The target is the ferredoxin component of a naphthalene 1,2-dioxygenase/salicylate 5-hydroxylase system from Planctomycetota.

Target sequence: MGEWVEVATVGECPPGTLLEAVVGESIVVVANVDGEFYALDGICAHQGGPLASGDLAGCTLTCPWHGWQYDIRTGRQLLSESICQTVYRARESGGTIQIEIPAPS

Starting nanobody, numbered sequentially along the chain: EVQLVESGGGLVQPGGSLRLSCAASGRTISTYLMAWFRQAPGQEREFVAGITASGRRALYADSVRGRFTNSRDNSKNTLYLQMNSLRAEDTAVYYCAAAGREVRVLRRRESYYDYWGQGTLVTVSS

Predicted starting complex, target first:
Amino acid sequence: MGEWVEVATVGECPPGTLLEAVVGESIVVVANVDGEFYALDGICAHQGGPLASGDLAGCTLTCPWHGWQYDIRTGRQLLSESICQTVYRARESGGTIQIEIPAPS
Amino acid sequence: EVQLVESGGGLVQPGGSLRLSCAASGRTISTYLMAWFRQAPGQEREFVAGITASGRRALYADSVRGRFTNSRDNSKNTLYLQMNSLRAEDTAVYYCAAAGREVRVLRRRESYYDYWGQGTLVTVSS
Repeated sequence: MGEWVEVATVGECPPGTLLEAVVGESIVVVANVDGEFYALDGICAHQGGPLASGDLAGCTLTCPWHGWQYDIRTGRQLLSESICQTVYRARESGGTIQIEIPAPS
Repeated sequence: EVQLVESGGGLVQPGGSLRLSCAASGRTISTYLMAWFRQAPGQEREFVAGITASGRRALYADSVRGRFTNSRDNSKNTLYLQMNSLRAEDTAVYYCAAAGREVRVLRRRESYYDYWGQGTLVTVSS
């Protein structure tokens, strides 16, 4: 049972781009792929690189530090069976980008 | 009420560094999301950097990422902006801002921030 929070306007994340969002203590990378929004843990699983500063080509997100690549839709590292970034549900609503974050406990 | 006072601005050559401080009074800022904005002459105020209440996470405008570091010392009720590798286009009045209570999301738009300082001028010129 999560809470939907607005992190940006749609205009702040044009198609083909990445946006860094900070919610509580969580860093989230938001991607716009042809009008569809996706969100992952923004800290690369390798050594903590900032994924929002990387490259997005289609659904492939490339970390800027060591080039690890992830599928933006699933969070999975492209060459690993076990490495996966946390995925957050993302949506567009009323001109804003929202992500679902677990309620504070 | 939170009152914010910026200091540390001045004249610096391109490539130089400055450290801005924002002293808060009236309340502790330990529960507030904080940000730096700047406004150059003839331009709209723009987001520079934001920081979570704990100080553990920061968000930066692309134009300053890698050059500026936003930090805070909650025991001193103070927010800092370390500015390195300064460029002429960094010339502006820099403002400290605090978001209201119950805010969880660092936002880049100035309308999201309830409390503002008076500003400190930074001039980058040879």

All structures and outcomes here are computed rather than measured, so real binding may differ.

What happens when the nanobody receives Arg104Lys and Tyr112Arg in CDR3?

Prediction: Binding is greatly reduced. Arg104 forms a salt bridge with target Glu3, pairs backbones with Gly24 and touches Pro104, while Tyr112 has no consistent contact. The mutant cannot be placed reliably, leaving the cause unclear, and the starting design remains the current lead.

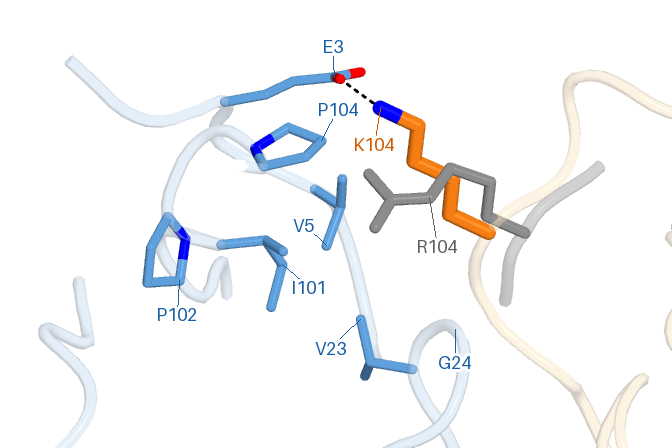
Arg104Lys near target Glu3, Gly24 and Pro104, with old side chains gray, new ones orange and target residues blue. Dashes in these pictures mark polar contacts in a single prediction; some don't hold up in repeat predictions, and the text doesn't count them.

What if Arg104Lys is paired with Leu106Ile, also in CDR3?

Prediction: This mutant is expected to bind much more tightly and becomes the current lead, carrying both edits forward. Lys104 keeps only the backbone bond to target Gly24. Ile106, like leucine, pairs backbones with target Val22 and rests against it, and binder Arg107 gains packing on Val7. Isoleucine's branched shape may favor an extended strand, but the contacts do not explain so large a gain.

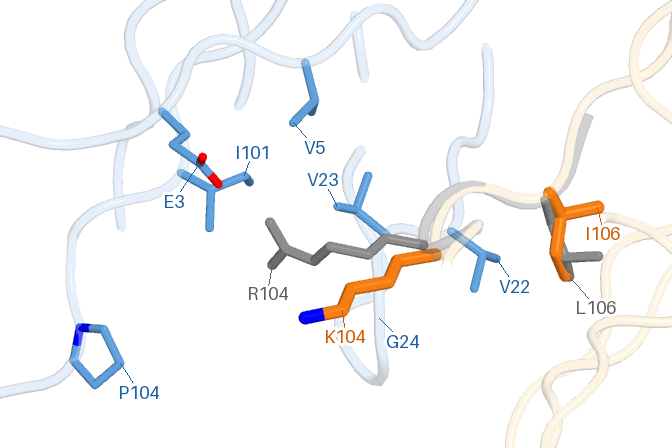
Arg104Lys and Leu106Ile near target Glu3, Val22 and Gly24.

How does the current lead respond to Ser54Asp in CDR2 and Arg108Ser in CDR3?

Prediction: Binding drops sharply, and no dependable pose emerges. Ser54 hydrogen-bonds to target Glu25, which aspartate would probably repel. Serine at 108 may be too short to replace arginine's packing on target Leu19 and bond to the Glu20 backbone.

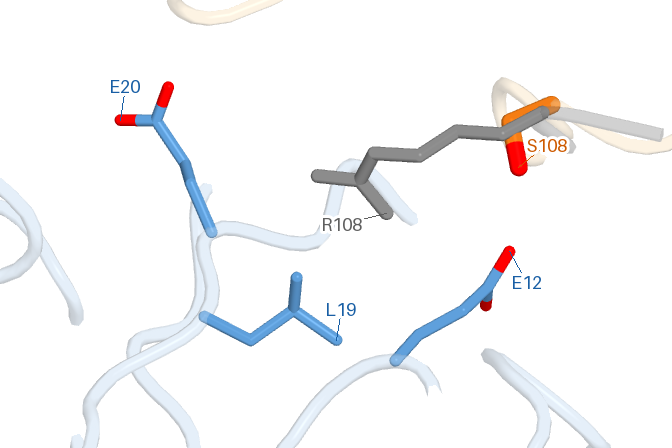
Arg108Ser overlaid on the earlier pose, near target Glu12, Leu19 and Glu20.

What do Ser54Tyr and Ile106Arg do?

Prediction: Binding is much weaker, with the nanobody's position uncertain. Tyrosine may be too bulky for serine's place beside target Glu25, and arginine puts a charge where isoleucine meets the hydrophobic target Val22.

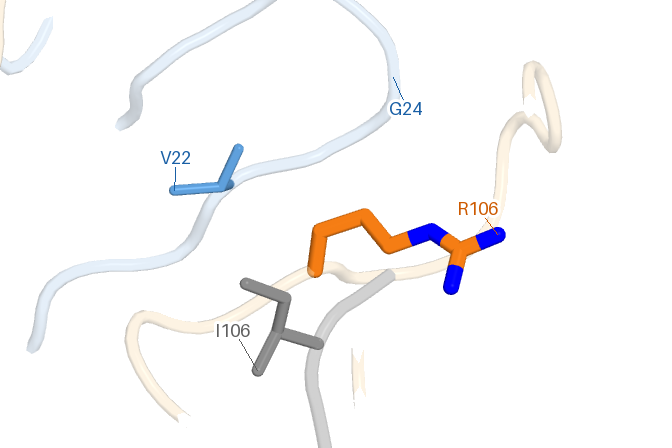
Ile106Arg near target Val22 and Gly24.

How do the neighboring CDR3 edits Arg107Gly and Arg108Asn fare?

Prediction: Binding is greatly reduced, and the complex has no trustworthy arrangement. Arg107 forms a salt bridge with target Glu6, packs on Glu6 and Val7, and bonds to the Val7 backbone. Shortening both arginines probably sacrifices reach and attraction to this acidic surface.

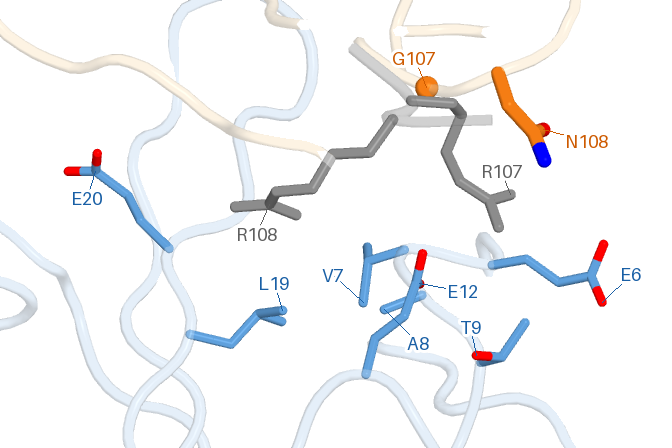
Arg107Gly and Arg108Asn near target Glu6, Val7, Leu19 and Glu20.

What follows from Arg56Tyr in CDR2 together with Arg107Ser?

Prediction: The mutant binds far more weakly and finds no convincing pose. Neither neutral replacement can reproduce the salt bridges from Arg56 to target Glu25 and from Arg107 to target Glu6.

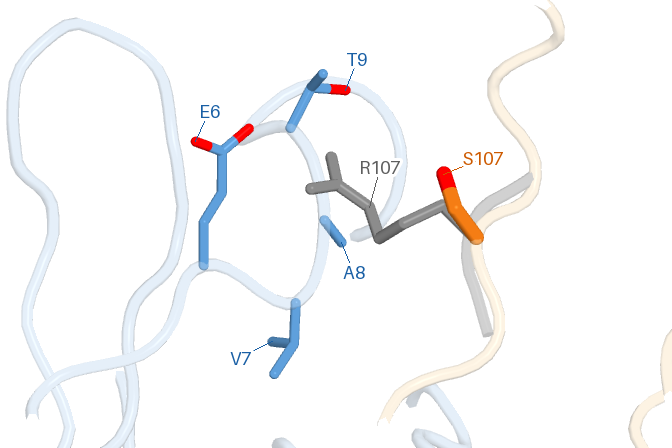
Arg107Ser overlaid on the earlier pose, near target Glu6 and Val7.

What about Arg57Ser in CDR2 with Arg107Gly?

Prediction: Binding falls steeply. Ser57 keeps arginine's contacts with target Glu25 and adds a hydrogen bond, but loses Ile27, while Gly107 makes no lasting contact. Binder Thr52 now engages Glu25 and Lys104 bridges to Glu3, yet Arg56 loses its salt bridge. The gains apparently cannot offset the losses.

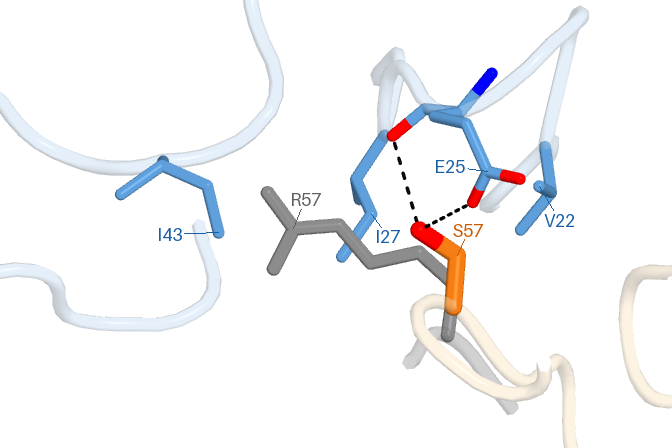
Arg57Ser near target Val22, Glu25 and Ile27.

How do Arg56Lys and the CDR3 edit Arg109Pro affect binding?

Prediction: It is strongly reduced, and no pose is reliable. Lysine keeps the charge Arg56 offers target Glu25 but has a different reach. Proline replaces an arginine lying against target Thr9 and may distort the loop.

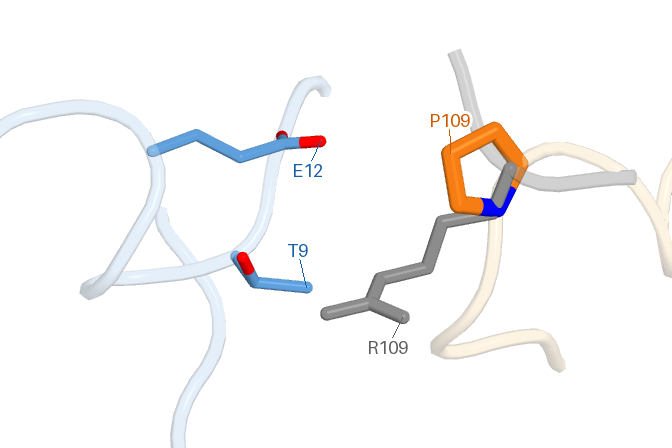
Arg109Pro overlaid on the earlier pose, near target Thr9 and Glu12.

What is the effect of Ile106Val with Arg108Ser?

Prediction: Binding is much weaker, with no clear placement. Valine offers target Val22 a little less hydrophobic surface, and serine probably cannot reach Leu19 and Glu20 as arginine does.

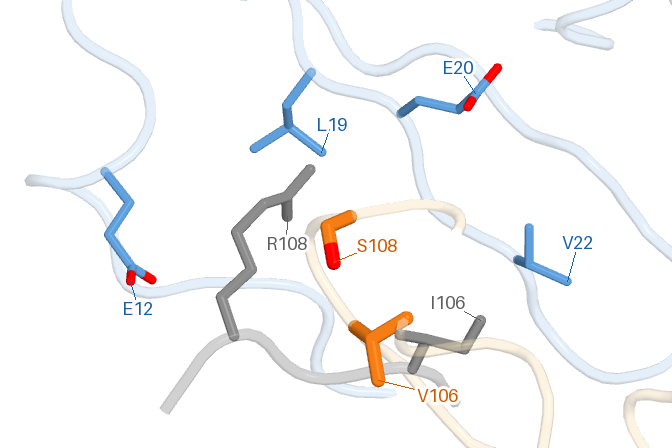
Ile106Val and Arg108Ser near target Leu19, Glu20 and Val22.

What happens with Thr52Ile and Ser54His, both in CDR2?

Prediction: Binding is greatly reduced. Ile52 rests on target Gly24, which threonine only grazes, but His54 loses serine's hydrogen bond to Glu25. Binder Arg56 also loses its Glu25 salt bridge, and Arg107 its Val7 packing. New contacts from Arg57 to Val22 and Arg107 to the Glu6 backbone seem poor compensation.

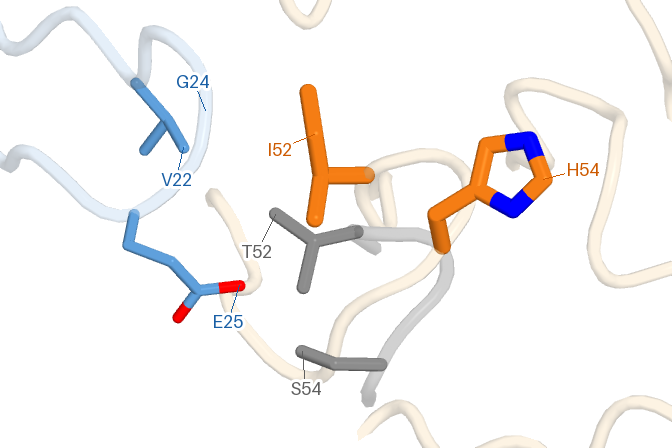
Thr52Ile and Ser54His near target Val22, Gly24 and Glu25.

How does the current lead fare with Val105Ser and Tyr112Arg in CDR3?

Prediction: Binding is improved, and the mutant becomes the current lead with both edits. Ser105 retains valine's packing on target Val7 and Val23 and adds a hydrogen bond to the Val22 backbone. Arg112 turns the hydrogen bond that tyrosine now makes with target Glu6 into a salt bridge. Binder Lys104 also packs and bridges to Glu3, and Arg57 reaches Val22.

Better polar pairing may explain the gain, though neither edit is isolated. The design now contains both edits of the first mutant, so their effect seems to depend on their neighbors.

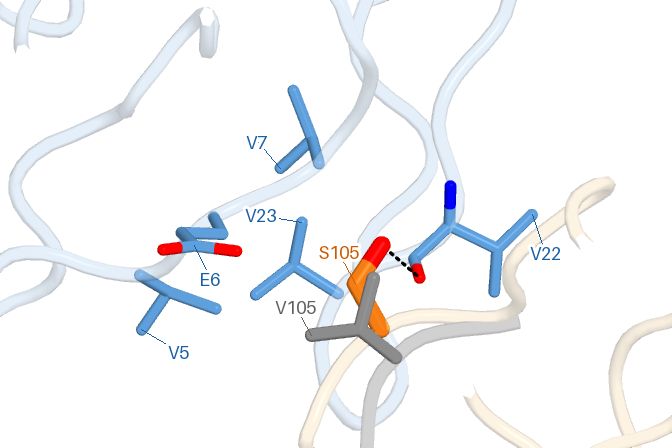
Val105Ser near target Val7, Val22 and Val23.

What do Ile106Asn and Arg108Tyr do to this current lead?

Prediction: Binding is sharply reduced, leaving the pose in doubt. Asparagine is a polar partner for hydrophobic target Val22. Arg108 now also forms a salt bridge with target Glu12, which tyrosine cannot supply.

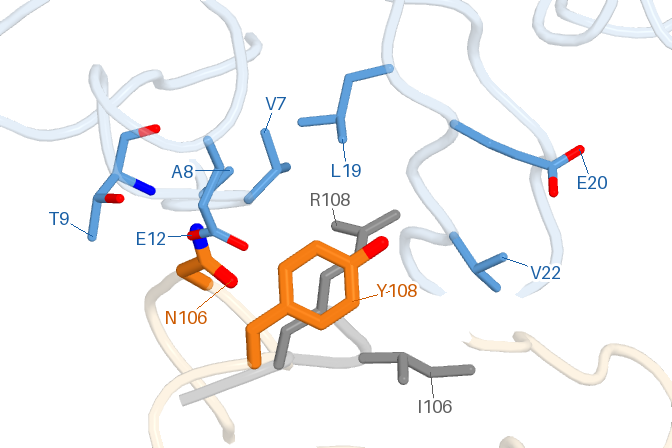
Arg108Tyr and Ile106Asn overlaid on the earlier pose, near target Glu12, Leu19 and Val22.

What results from Ser54Asp and Arg57Gly?

Prediction: The mutant binds much more weakly and cannot be positioned with confidence. Aspartate brings a like charge toward target Glu25, and glycine removes the side chain lying across target Val22, Glu25 and Ile27.

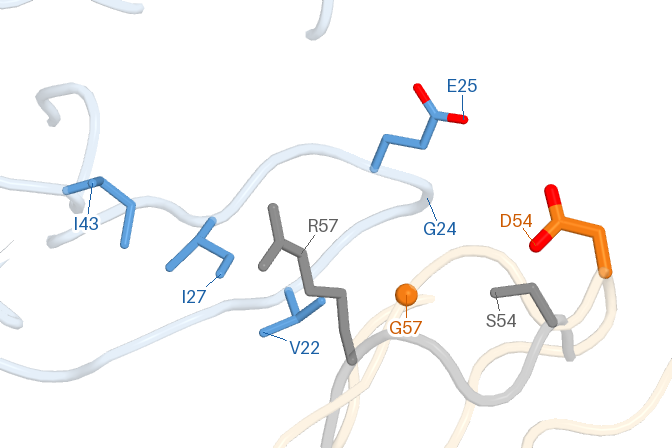
Arg57Gly and Ser54Asp near target Val22, Glu25 and Ile27.

How about Arg56Asp with Arg108His?

Prediction: Binding falls greatly, with no settled pose. Aspartate probably turns attraction to target Glu25 into repulsion, while the shorter, mostly neutral histidine is an unlikely substitute in the salt bridge to target Glu12.

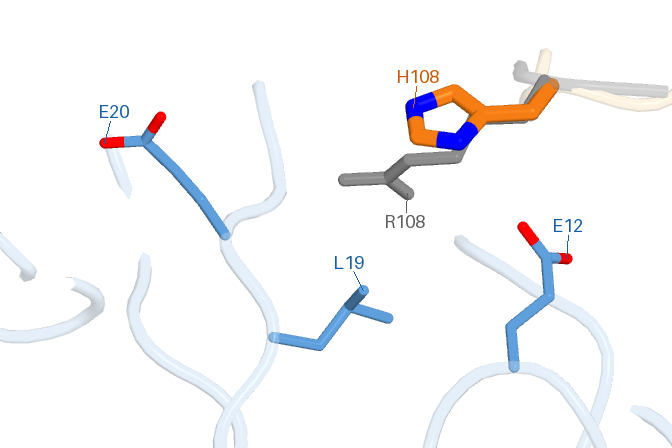
Arg108His overlaid on the earlier pose, near target Glu12, Leu19 and Glu20.

What changes with Arg56Ser and Leu59Lys in CDR2?

Prediction: Binding is much reduced. Ser56 makes a hydrogen bond to target Glu25 in place of the salt bridge. Lys59 bonds to the target Glu20 backbone but gives up leucine's packing on Glu20 and Val22. Binder framework residue Arg65 loses its Glu20 salt bridge, and Arg108 leaves Leu19 and Glu20, suggesting a wider disturbance.

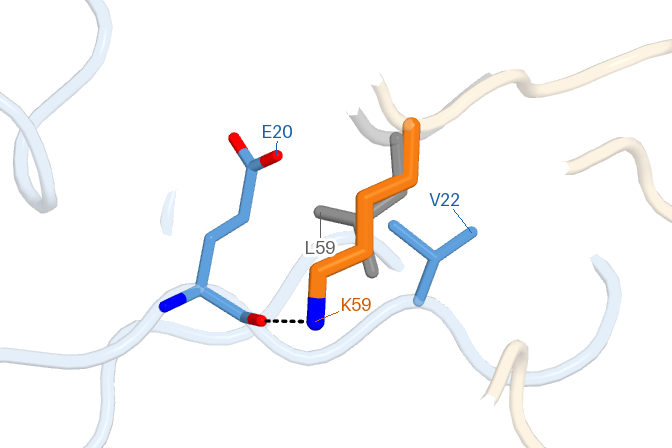
Leu59Lys near target Glu20 and Val22.

How do Ile106Phe and Arg107Gly affect the current lead?

Prediction: Binding is far weaker, and the model offers no firm pose. Phenylalanine is hydrophobic but may crowd target Val22, while glycine has no side chain to bridge to Glu6 or cover Val7.

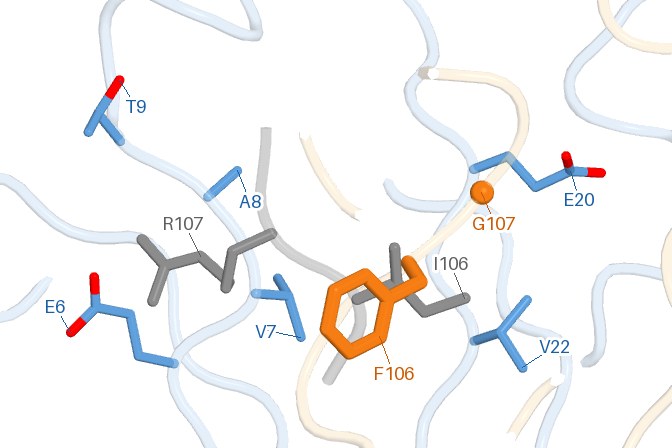
Ile106Phe and Arg107Gly near target Glu6, Val7 and Val22.

What do Arg57Lys and Leu59Asn bring?

Prediction: A large reduction in binding. Lys57 still lies against target Glu25 and Ile27 but loses Val22 and the bond to the Glu25 backbone. Asn59 stays on Val22 and trades packing on Glu20 for a hydrogen bond. Binder Arg108 again leaves Leu19 and Glu20, hinting that Leu59 helps hold it there.

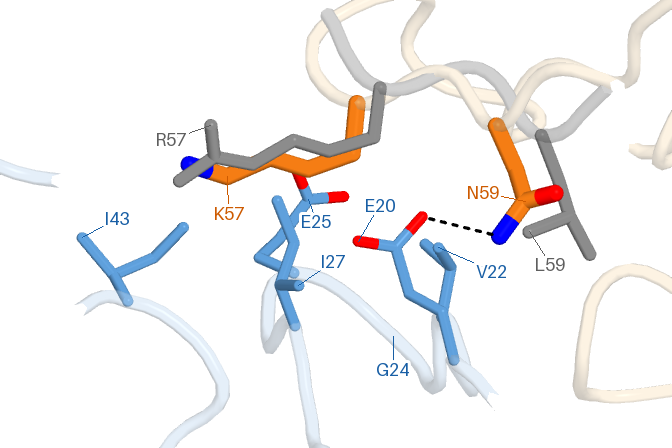
Arg57Lys and Leu59Asn near target Glu20, Val22, Glu25 and Ile27.

What happens with Ser54Asp and Leu59Trp?

Prediction: Binding is greatly reduced, and the docking is uncertain. Aspartate may again repel target Glu25, and tryptophan may overfill leucine's space against target Glu20 and Val22.

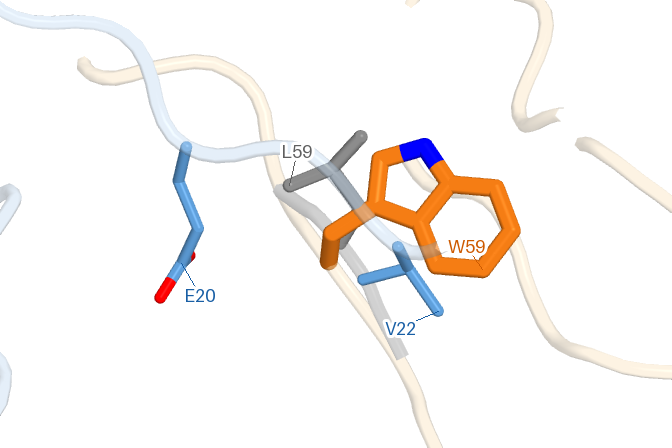
Leu59Trp overlaid on the earlier pose, near target Glu20 and Val22.

What is the outcome of Ile106Val with Arg107Lys?

Prediction: The mutant binds much more weakly. Val106 preserves the backbone pairing and packing with target Val22. Lys107 bonds to the target Glu6 backbone but loses the salt bridge and Val7 packing, and binder Arg57 slips off Val22. Positive charge alone may be insufficient at 107.

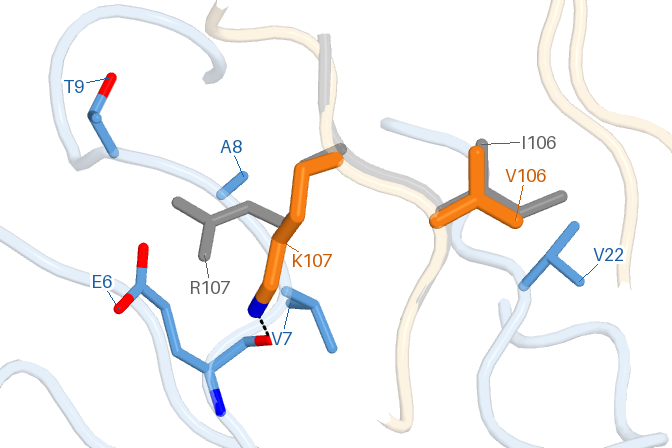
Arg107Lys and Ile106Val near target Glu6, Val7 and Val22.

The best design overall carries Arg104Lys, Val105Ser, Leu106Ile and Tyr112Arg. It is predicted to bind much more tightly than the starting nanobody, with moderate confidence in the modelled interface.

Final sequence: EVQLVESGGGLVQPGGSLRLSCAASGRTISTYLMAWFRQAPGQEREFVAGITASGRRALYADSVRGRFTNSRDNSKNTLYLQMNSLRAEDTAVYYCAAAGREVKSIRRRESRYDYWGQGTLVTVSS

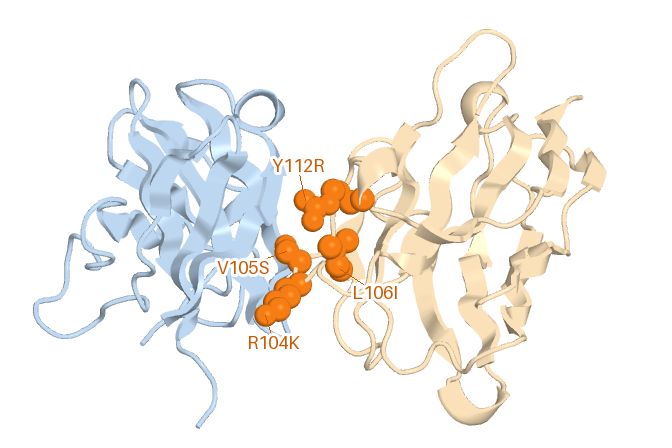
The final complex, with the target pale blue, the nanobody pale orange and side chains that differ from the start as orange spheres.

For this target, the predictions favor a CDR3 that pairs backbones with target Val22 and Gly24, surrounded by positive side chains that meet the target's glutamates. In CDR3, that means Lys104 for target Glu3, a small hydrogen-bonding Ser105, and a medium-sized hydrophobic Ile106 on Val22. Arginines at 107 and 112 meet target Glu6, Arg108 spans Glu12, Leu19 and Glu20, and Arg109 contacts Thr9. In CDR2, they favor a small Ser54 with Arg56 and Arg57 around target Glu25, and Leu59 against Glu20 and Val22, supported by framework Arg65.

They disfavor acidic residues near target Glu25, bulky rings at binder positions 54, 59 and 106, polar replacements at 59 and 106, and giving up arginine at 56, 57, 107 or 108, even for the lysines tried. Because every mutant carries two edits, these preferences for individual positions remain inferences.